Client: The target is a DNA-binding protein from Staphylococcaceae: MFYMIIQTVKKLIDSNIDATTIEKNTGVDASSIRRIRREERTVEKLSFEKGIALYNYQKQLEKENE

The starting antibody Fv is: VH: QVQLVQSGAEVKKPGSSVKVSCKASGYTFILRNLEWVRQAPGQGLEWMGIIRPFSGTTDYNQRFKGRVTITADESTSTAYMELSSLRSEDTAVYYCARIAGPALTFLDLWGQGTLVTVSS VL: DIVMTQTPLSLSVTPGQPASISCRSSQSLLLSNGITLLHWYLQKPGQSPQLLIYEASNRFSGVPDRFSGSGSGTDFTLKISRVEAEDVGVYYCMQSLQLPDTFGQGTKLEIK

The two are predicted to dock like this:
Amino acid sequence: MFYMIIQTVKKLIDSNIDATTIEKNTGVDASSIRRIRREERTVEKLSFEKGIALYNYQKQLEKENE
Amino acid sequence: QVQLVQSGAEVKKPGSSVKVSCKASGYTFILRNLEWVRQAPGQGLEWMGIIRPFSGTTDYNQRFKGRVTITADESTSTAYMELSSLRSEDTAVYYCARIAGPALTFLDLWGQGTLVTVSS
Amino acid sequence: DIVMTQTPLSLSVTPGQPASISCRSSQSLLLSNGITLLHWYLQKPGQSPQLLIYEASNRFSGVPDRFSGSGSGTDFTLKISRVEAEDVGVYYCMQSLQLPDTFGQGTKLEIK
């Protein structure tokens, strides 16, 4: 279960969506997104609340782009 | 069937507060962010803030200097915008609107608007 | 804040004639992936705003093909190839690149 959540969040990290757009939609600070993209932090070390917010955004992006 | 229905018009005195409701139906409330936008009579559109019901987080336009509070109640699929210390220039139609799009960056669904009149 | 400037602020058009509305942003709305976060709304008399064009040039579902959007960077145009009576209202551009979201002042379209 949580492995799939982590993989979904990694898909968002690996996308070309701007970190400020991610912050606007999720409340997760753009600096955290940039640190993960620079490999200075891992998705697995996000708080549960931040991880789920990013997961939800990625799932909604997938629904919007079906 | 997919709609945002807002509470009715209000008449308020200066210095008081108003709380406008926005009830969502036809989609999963917590999975979509909502924005609040107002329009003074004969004027343009002004962004007030965003609520992310899933996380419960908000951001506000600094022009309101902390007078705006936006909340959500998942159990009733309803968002609220409260504006305090009302002034006559706060007379406006207040809208809630849903974020949508390929990157979730524009407003596709708007409430019908709520006229708030502030007069002495 | 990103400032959005529309011209003209008012436009009176004979039915069947074209109309053109300009929007300028104080900074580029273009993302590195080629997406431009500029959107156009129409507010018909007595109604809430409705989306017309998203990401500069894409017509929203149900919007007639006489509406088109163009531009990138800081300069954008909404065109109506042949104005109809139902097109009356106020047109707004909006940027969604950064908070706060900001709108142009609006362009009121009237039939002559």
């Amino acid at each position: 279960m949580f492995y799939m959540i982590i993989q979904t969040v990694k898909k968002l990290i690996d996308s070309n969506i701007d970190a400020t757009t991610i912050e606007k939609n999720t409340g997760v600070d753009a600096s955290s997104i940039r640190r993960i993209r620079r490999e200075e932090r891992t998705v697995e070390k996000l708080s549960f609340e931040k991880g789920i917010a990013l997961y939800n955004y990625q799932k909604q992006l997938e629904k919007e782009n079906e | 069937q997919v709609q945002l229905v807002q509470s009715g018009a209000e008449v308020k005195k200066p210095g008081s507060s108003v709380k406008v409701s926005c009830k969502a139906s036809g989609y999963t409330f917590i999975l979509r962010n909502l924005e609040w936008v107002r329009q003074a009579p004969g004027q343009g559109l002004e962004w007030m803030g965003i609520i992310r019901p899933f996380s419960g987080t908000t951001d506000y336009n600094q022009r309101f200097k902390g007078r705006v509070t936006i909340t959500a109640d998942e159990s009733t699929s309803t968002a609220y915008m409260e504006l305090s210390s009302l002034r006559s220039e706060d007379t406006a139609v207040y809208y809630c609107a849903r974020i949508a799009g390929p990157a979730l960056t524009f407003l596709d669904l708007w409430g019908q608007g709520t006229l708030v009149t502030v007069s002495s | 804040d990103i400032v959005m400037t529309q011209t003209p602020l008012s436009l009176s058009v004979t039915p069947g004639q074209p109309a053109s509305i300009s929007c300028r942003s104080s900074q580029s709305l273009l993302l590195s992936n080629g997406i431009t976060l500029l959107h156009w709304y129409l507010q018909k008399p007595g109604q809430s705003p409705q989306l017309l064009i998203y990401e500069a040039s894409n017509r929203f579902s149900g919007v007639p093909d006489r509406f088109s959007g163009s531009g990138s960077g800081t300069d954008f145009t909404l065109k109506i190839s042949r104005v109809e009576a139902e097109d009356v209202g106020v047109y707004y551009c909006m940027q969604s690149l950064q908070l706060p979201d900001t709108f142009g002042q609006g362009t009121k379209l009237e039939i002559k």

Consultant: All structures and outcomes here are computed predictions, not measurements, and real binding may differ.

Client: Numbering sequentially along each chain, is the VL S96R mutant a stronger binder?

Consultant: No, it is predicted to be far weaker. VL Ser96, in CDR-L3, only grazes the target's Lys24, and with arginine there the complex cannot be modelled reliably. A long, positive side chain may crowd and repel that lysine. The starting design remains the parent.

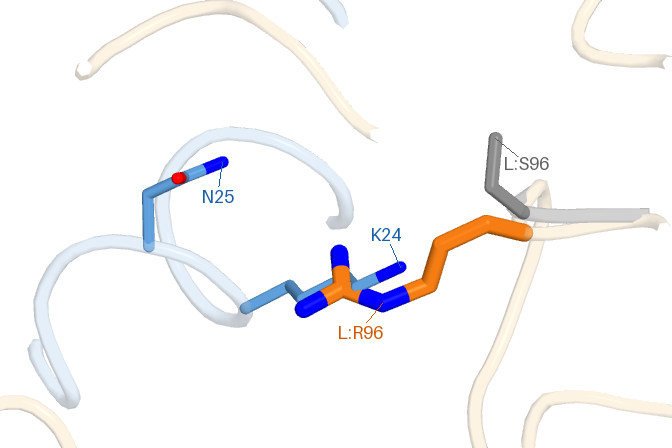
VL S96R is overlaid on the parent's pose, with the old side chain gray, the new one orange, and target Lys24 and Asn25 blue. In every panel, a dashed line is a polar contact in that particular model; the text counts only contacts that most of the models share.

Client: Would VH P102L/VL L99E hurt the binder's grip on the target?

Consultant: No, it should improve it, and this mutant becomes the parent. In CDR-H3, the backbone of VH Pro102 hydrogen-bonds to target Asn65. VH Leu102 instead bonds through its backbone to target Asn25, Tyr57 and Glu64, and rests against Gln60, Leu61 and Glu64. VL Glu99 gives up most of the leucine's contact with target Lys24. The reseated CDR-H3 may explain the gain, but neither mutation is tested alone.

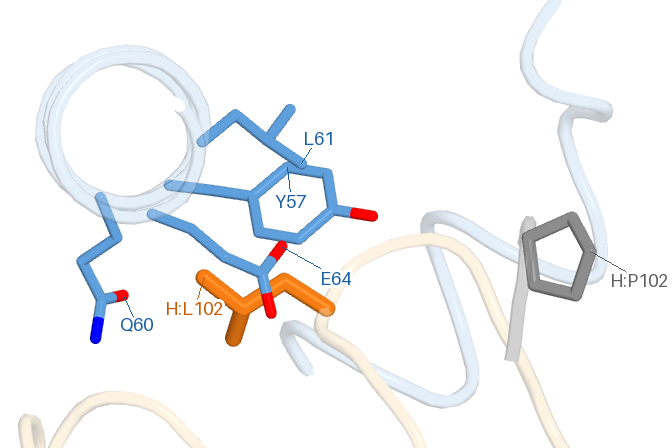
VH P102L is shown near target Tyr57, Gln60, Leu61 and Glu64, with the old binder overlaid on the new pose.

Client: Briefly, what does VH I99T/VL L31Y do to binding?

Consultant: It impairs predicted binding severely. In the parent, VH Ile99 of CDR-H3 brushes target Lys24 and Asn25, while VL Leu31 of CDR-L1 lies against target Asp18. The mutant has no dependable bound structure, so the contacts cannot show whether the smaller, polar threonine or the bulkier tyrosine is responsible.

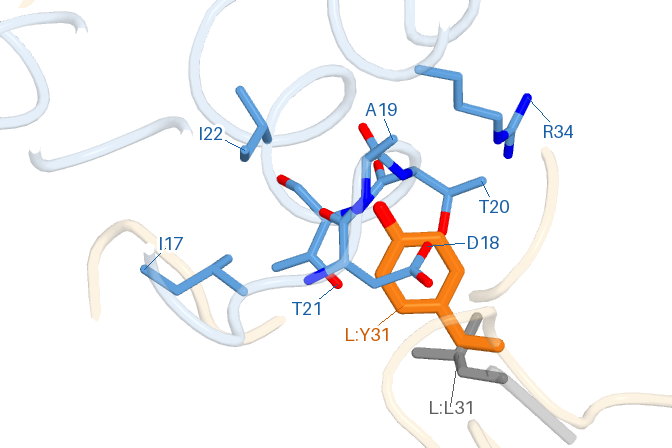
VL L31Y is overlaid on the parent's pose near target Asp18, Thr20 and Thr21.

Client: Assuming VH L31I/N33Q were built, would it beat the parent?

Consultant: Probably not; it is expected to fall far short. In CDR-H1, VH Ile31 scarcely reaches target Gln60, where the leucine sits snugly. VH Gln33 keeps the asparagine's hydrogen bond to the backbone of target Asn25 but loses the one to its side chain. VH Ile30 also loses its backbone bond to target Gln60. Both mutations preserve chemical character, which suggests that branching or length matters in this loop.

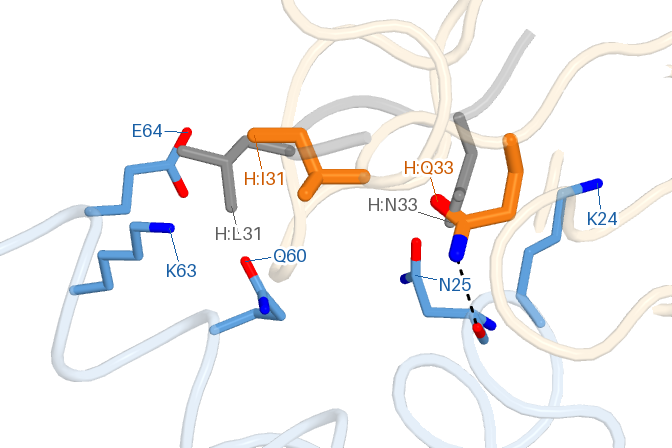
VH L31I/N33Q is shown with target Lys24, Asn25, Gln60, Lys63 and Glu64.

Client: Does VH L102P/VL D101V reduce binding?

Consultant: Yes, it reduces predicted binding. VH Pro102 retains most of the leucine's contacts, apart from the backbone bond to target Glu64. In CDR-L3, VL Asp101 forms a salt bridge with target Lys24, which uncharged valine cannot replace. Losing that charge pair is a plausible cause, though the two mutations are not separated.

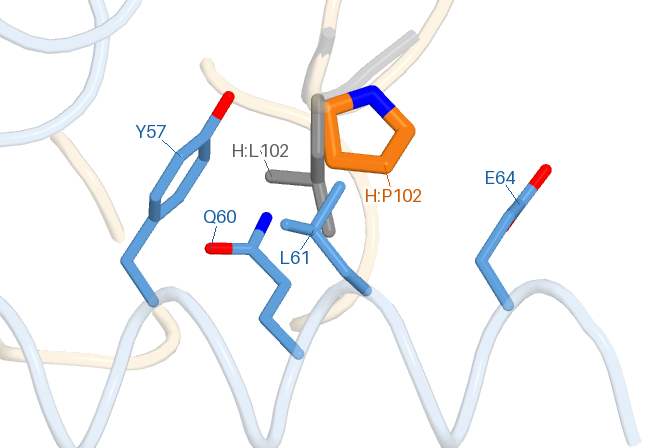
VH L102P is shown with target Tyr57, Gln60, Leu61 and Glu64.

Client: After the VH S55V mutation, does binding go down?

Consultant: No, it is predicted to go up instead. VH Ser55, in CDR-H2, has no lasting contact with the target. Valine nestles against target Thr26, Ala53 and Tyr57, and its backbone hydrogen-bonds to Asn56. A compact hydrophobic side chain seems to suit this patch of methyl groups and an aromatic ring, outweighing losses such as the bond from VH Asn33 to the target's Asn25 backbone. This mutant is now the parent.

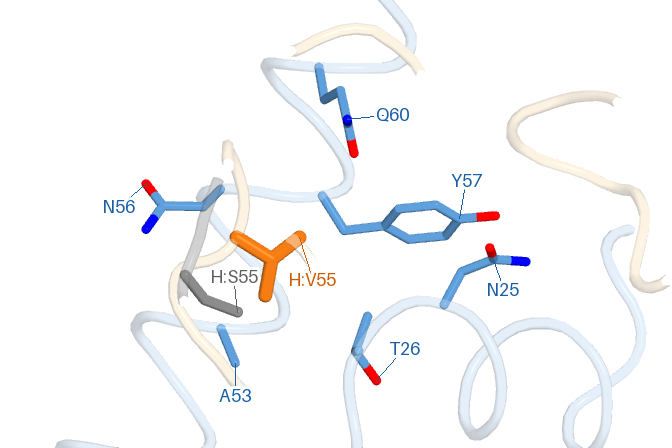
VH S55V is shown with target Thr26, Ala53, Asn56 and Tyr57.

Client: Is VH T57P/VL E99D a stronger binder?

Consultant: No, it is modelled as weaker. VH Thr57, in CDR-H2, hydrogen-bonds to the backbone of target Thr26. Proline, with neither a hydroxyl nor a backbone NH, loses that bond, and the bond from VH Val55 to target Asn56 goes too. VL Asp99 gains a salt bridge with target Lys24, apparently too little to compensate.

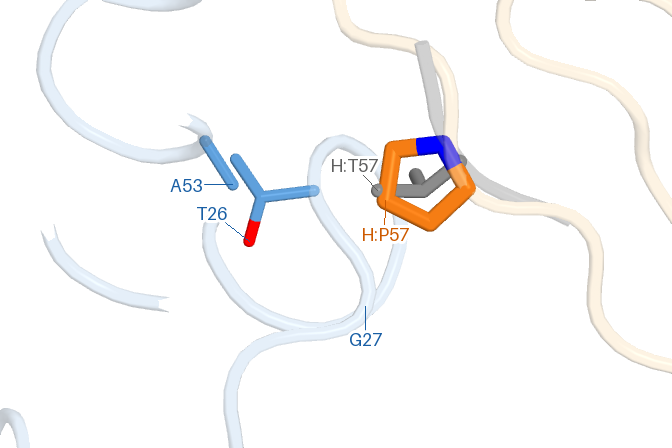
VH T57P is shown with target Thr26, Gly27 and Ala53.

Client: Would VL L31Y alone hurt the binder's grip?

Consultant: Yes, it is expected to weaken binding. Tyrosine keeps the leucine's packing against target Asp18 and Thr20 and adds a hydrogen bond to Thr21, while VH Ile30 loses touch with target Lys63. These contacts do not clearly explain the decline; an added hydrogen bond is no guarantee of a better design.

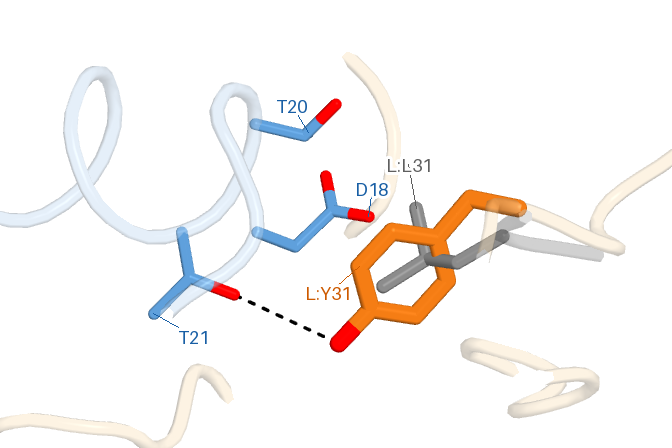
VL L31Y is shown with target Asp18, Thr20 and Thr21.

Client: In short, how does VL L31S/E99Y affect binding?

Consultant: It impairs it in the prediction. The small VL Ser31 gives up the leucine's packing and only skims target Asp18. VL Tyr99 lies along target Lys24 and bonds to its backbone, a closer contact than the glutamate makes, but the salt bridge from VH Glu35 to that lysine disappears. Either loss could outweigh the new contacts.

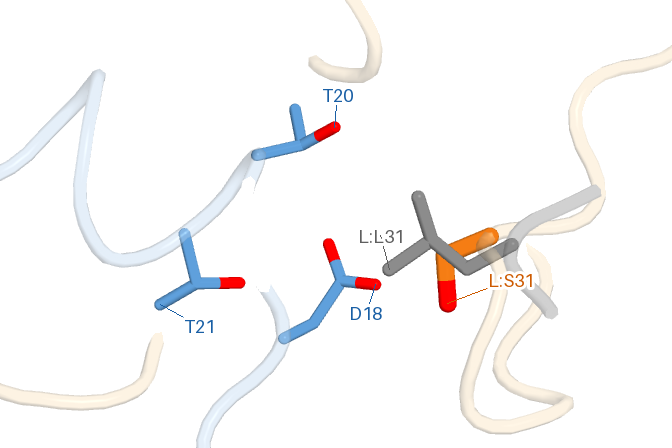
VL L31S is shown with target Asp18, Thr20 and Thr21.

Client: If VH V55L were built, would it outdo the parent?

Consultant: Probably not; its predicted binding is far worse. Valine fits against target Thr26, Ala53 and Tyr57, whereas the leucine mutant finds no convincing placement on the target. Both are hydrophobic, so shape is the likely issue: leucine reaches farther and branches later, and this spot may have no room for it.

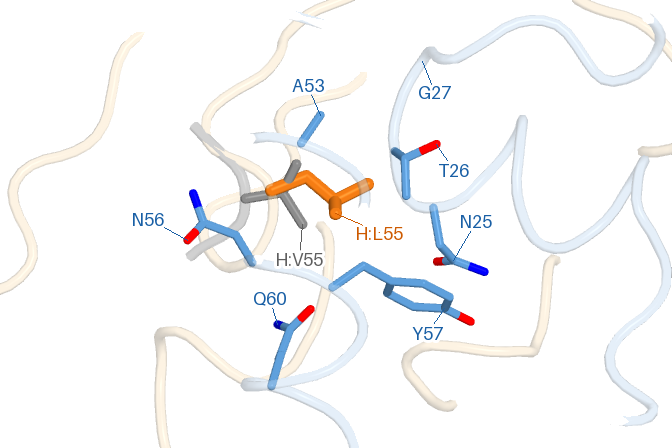
VH V55L is overlaid on the parent's pose near target Thr26, Ala53, Asn56 and Tyr57.

Client: Does VH R52L/L102I reduce binding?

Consultant: Yes, predicted binding drops sharply, and no trustworthy complex emerges. VH Arg52, in CDR-H2, hydrogen-bonds to the backbone of target Lys24 and lies across Asn25 and Thr26. A leucine side chain cannot supply that bond. Isoleucine at VH 102 branches close to the backbone and might also disturb its bonds to target Asn25 and Tyr57.

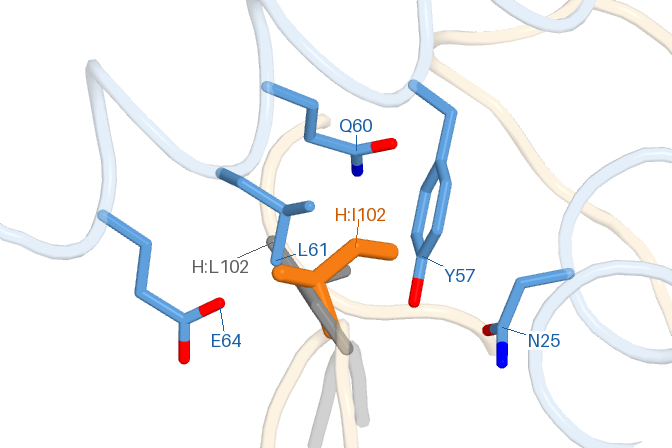
VH L102I is shown with target Asn25, Tyr57, Gln60, Leu61 and Glu64.

Client: After VH F54N/L102R, does binding go down?

Consultant: Yes, it is predicted to go down a long way. VH Phe54, in CDR-H2, covers target Asn56, Lys59 and Gln60; asparagine adds hydrogen bonds to Asn56 but lets go of Lys59. VH Arg102 holds only target Glu64, losing the leucine's backbone bonds to Asn25 and Tyr57 and its packing against Gln60 and Leu61. This helix face seems to prefer nonpolar cover, though each mutation's share is unknown.

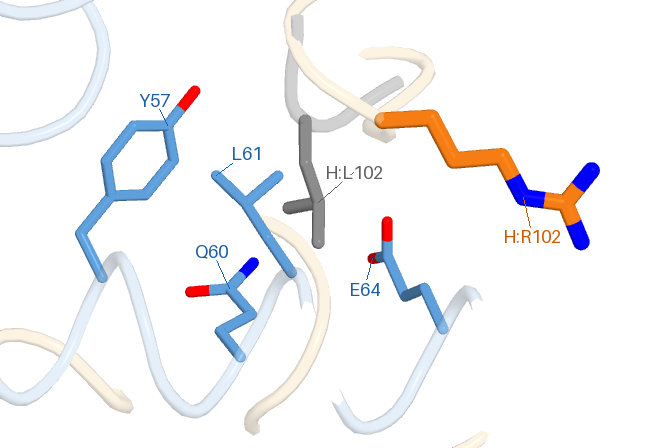
VH L102R is shown with target Tyr57, Gln60, Leu61 and Glu64.

Client: Is VH R52W/VL L31Y a stronger binder?

Consultant: No, it is computed to be much weaker, with no clear binding arrangement. VL L31Y alone costs less on this same parent, which suggests that VH R52W adds to the damage. A broad, rigid tryptophan probably cannot follow the arginine's path over target Asn25 and Thr26 to the Lys24 backbone.

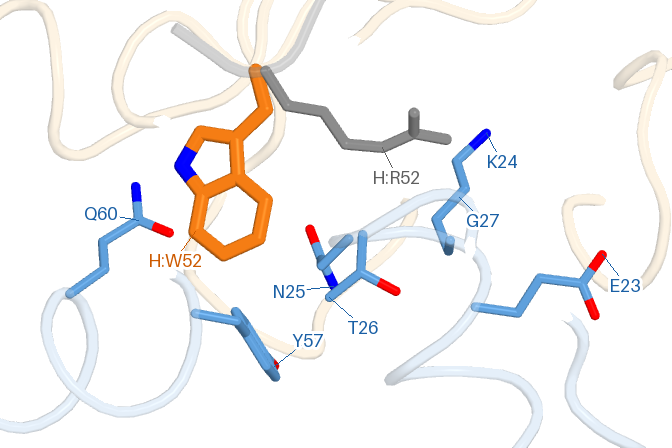
VH R52W is overlaid on the parent's pose near target Lys24, Asn25 and Thr26.

Client: Would VH V55M/A103N loosen the binder's grip?

Consultant: Yes, it is expected to weaken binding greatly, and the mutant's contacts are too uncertain to read. Methionine, like leucine, may be too long for the space VH Val55 fills. VH Ala103, in CDR-H3, lightly touches target Thr21, Asn25 and Tyr57, so a larger asparagine could also crowd the interface.

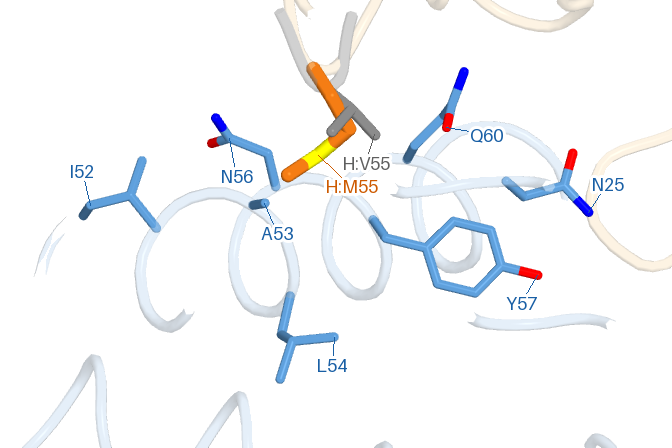
VH V55M is overlaid on the parent's pose near target Ala53, Asn56 and Tyr57.

Client: Briefly, what about VH R52P/V55Y and binding?

Consultant: Predicted binding suffers badly, leaving no reliable structure of the complex. Proline removes the arginine side chain that reaches the target's Lys24 backbone and may distort CDR-H2. Tyrosine puts a large ring where valine meets target Ala53 and Tyr57. Either could be enough.

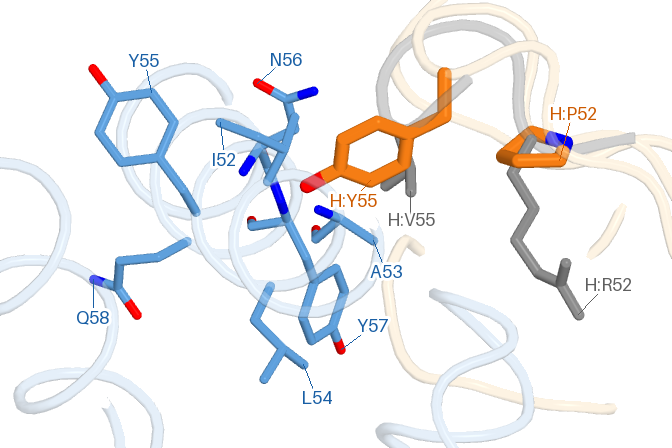
VH R52P/V55Y is overlaid on the parent's pose near target Ala53, Asn56 and Tyr57.

Client: Assuming VH I50E/R52H were built, would it beat the parent?

Consultant: Probably not; it is predicted to fall far behind, and how it would sit is unresolved. VH Ile50, in CDR-H2, presses against target Lys24. Glutamate might in principle pair with the lysine, but it removes a nonpolar surface and adds charge where VH Glu35 and VL Asp101 already supply it. Histidine may also be too short to replace VH Arg52.

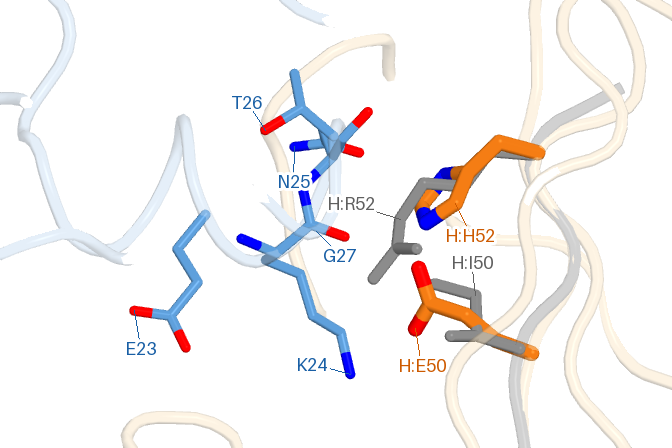
VH I50E/R52H is overlaid on the parent's pose near target Lys24, Asn25 and Thr26.

Client: Does VH L102P/L104T reduce binding?

Consultant: No, it increases predicted binding, and this mutant becomes the parent. Both CDR-H3 positions keep their contacts: VH Pro102 bonds through its backbone to target Asn25 and Tyr57 and meets Gln60, Leu61 and Glu64, while VH Thr104 retains the backbone bond to target Asn25. Elsewhere, VH Phe54 reaches target Lys63, VL Leu97 meets target Thr20, and VH Leu31 replaces VH Ile30 in bonding to target Gln60. The pair may settle the loop more favorably, but their own contacts do not explain the gain.

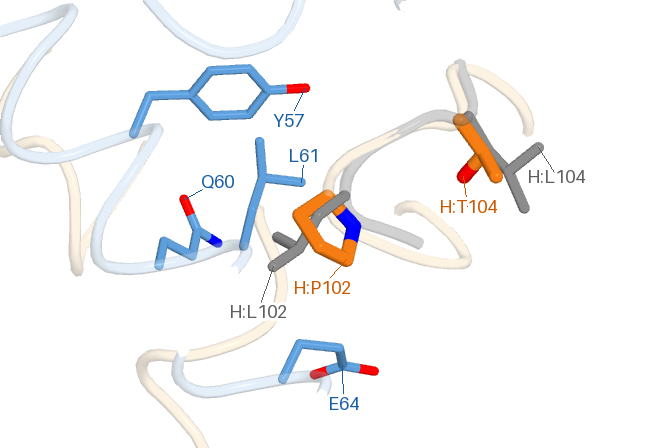
VH L102P/L104T is shown with target Tyr57, Gln60, Leu61 and Glu64.

Client: After VL L30V/E99L, does binding go down?

Consultant: No, it is predicted to stay about level, so the parent is kept. Neither leucine nor valine at VL 30, in CDR-L1, engages the target consistently. VL Leu99 rests against target Lys24, which the glutamate hardly reaches, but that brings no evident net benefit.

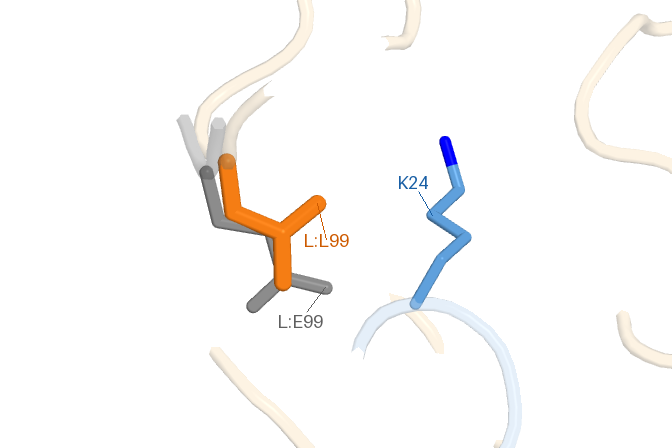
VL E99L is shown with target Lys24.

Client: Which design is best overall?

Consultant: The one carrying VH S55V/L104T and VL L99E, with VH 102 back at its original proline. It is predicted to bind far better than the start, with a confidently modelled interface.

Its sequence is: VH: QVQLVQSGAEVKKPGSSVKVSCKASGYTFILRNLEWVRQAPGQGLEWMGIIRPFVGTTDYNQRFKGRVTITADESTSTAYMELSSLRSEDTAVYYCARIAGPATTFLDLWGQGTLVTVSS VL: DIVMTQTPLSLSVTPGQPASISCRSSQSLLLSNGITLLHWYLQKPGQSPQLLIYEASNRFSGVPDRFSGSGSGTDFTLKISRVEAEDVGVYYCMQSLQEPDTFGQGTKLEIK

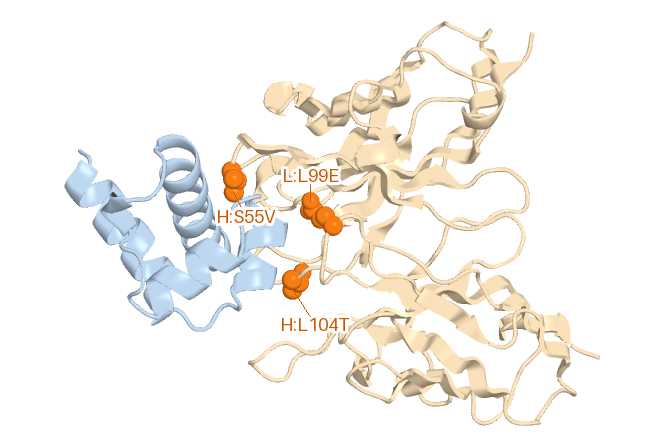
The whole final complex shows the target in pale blue and the binder in pale orange, with side chains that differ from the start as orange spheres.

Client: What does this target want from a binder?

Consultant: The predictions favor a close hold on target Lys24, Asn25 and Thr26. Acidic VH Glu35 and VL Asp101 pair with the lysine, nonpolar VH Ile50 lies against it, and the long VH Arg52 reaches its backbone. Short, polar VH Asn33 and VH Thr57 hydrogen-bond to this stretch, as do the backbones of VH Pro102 and VH Thr104.

Along the target helix from Ala53 to Glu64, they favor well-sized nonpolar side chains: valine at VH 55, the only gain traced to a single mutation, phenylalanine at VH 54, leucine at VH 31, and proline or leucine at VH 102. VH Arg32 adds a salt bridge to target Glu64. Beside target Asp18 and Thr20, they favor leucine at VL 31.

They disfavor side chains larger than valine at VH 55, arginine at VL 96 and tyrosine at VL 31. Mutants replacing VH Asn33, VH Arg52, VH Thr57 or VL Asp101 also fare worse, though always alongside another mutation. Overall, the predictions reward a close fit that preserves these polar anchors more than they reward an extra hydrogen bond or salt bridge.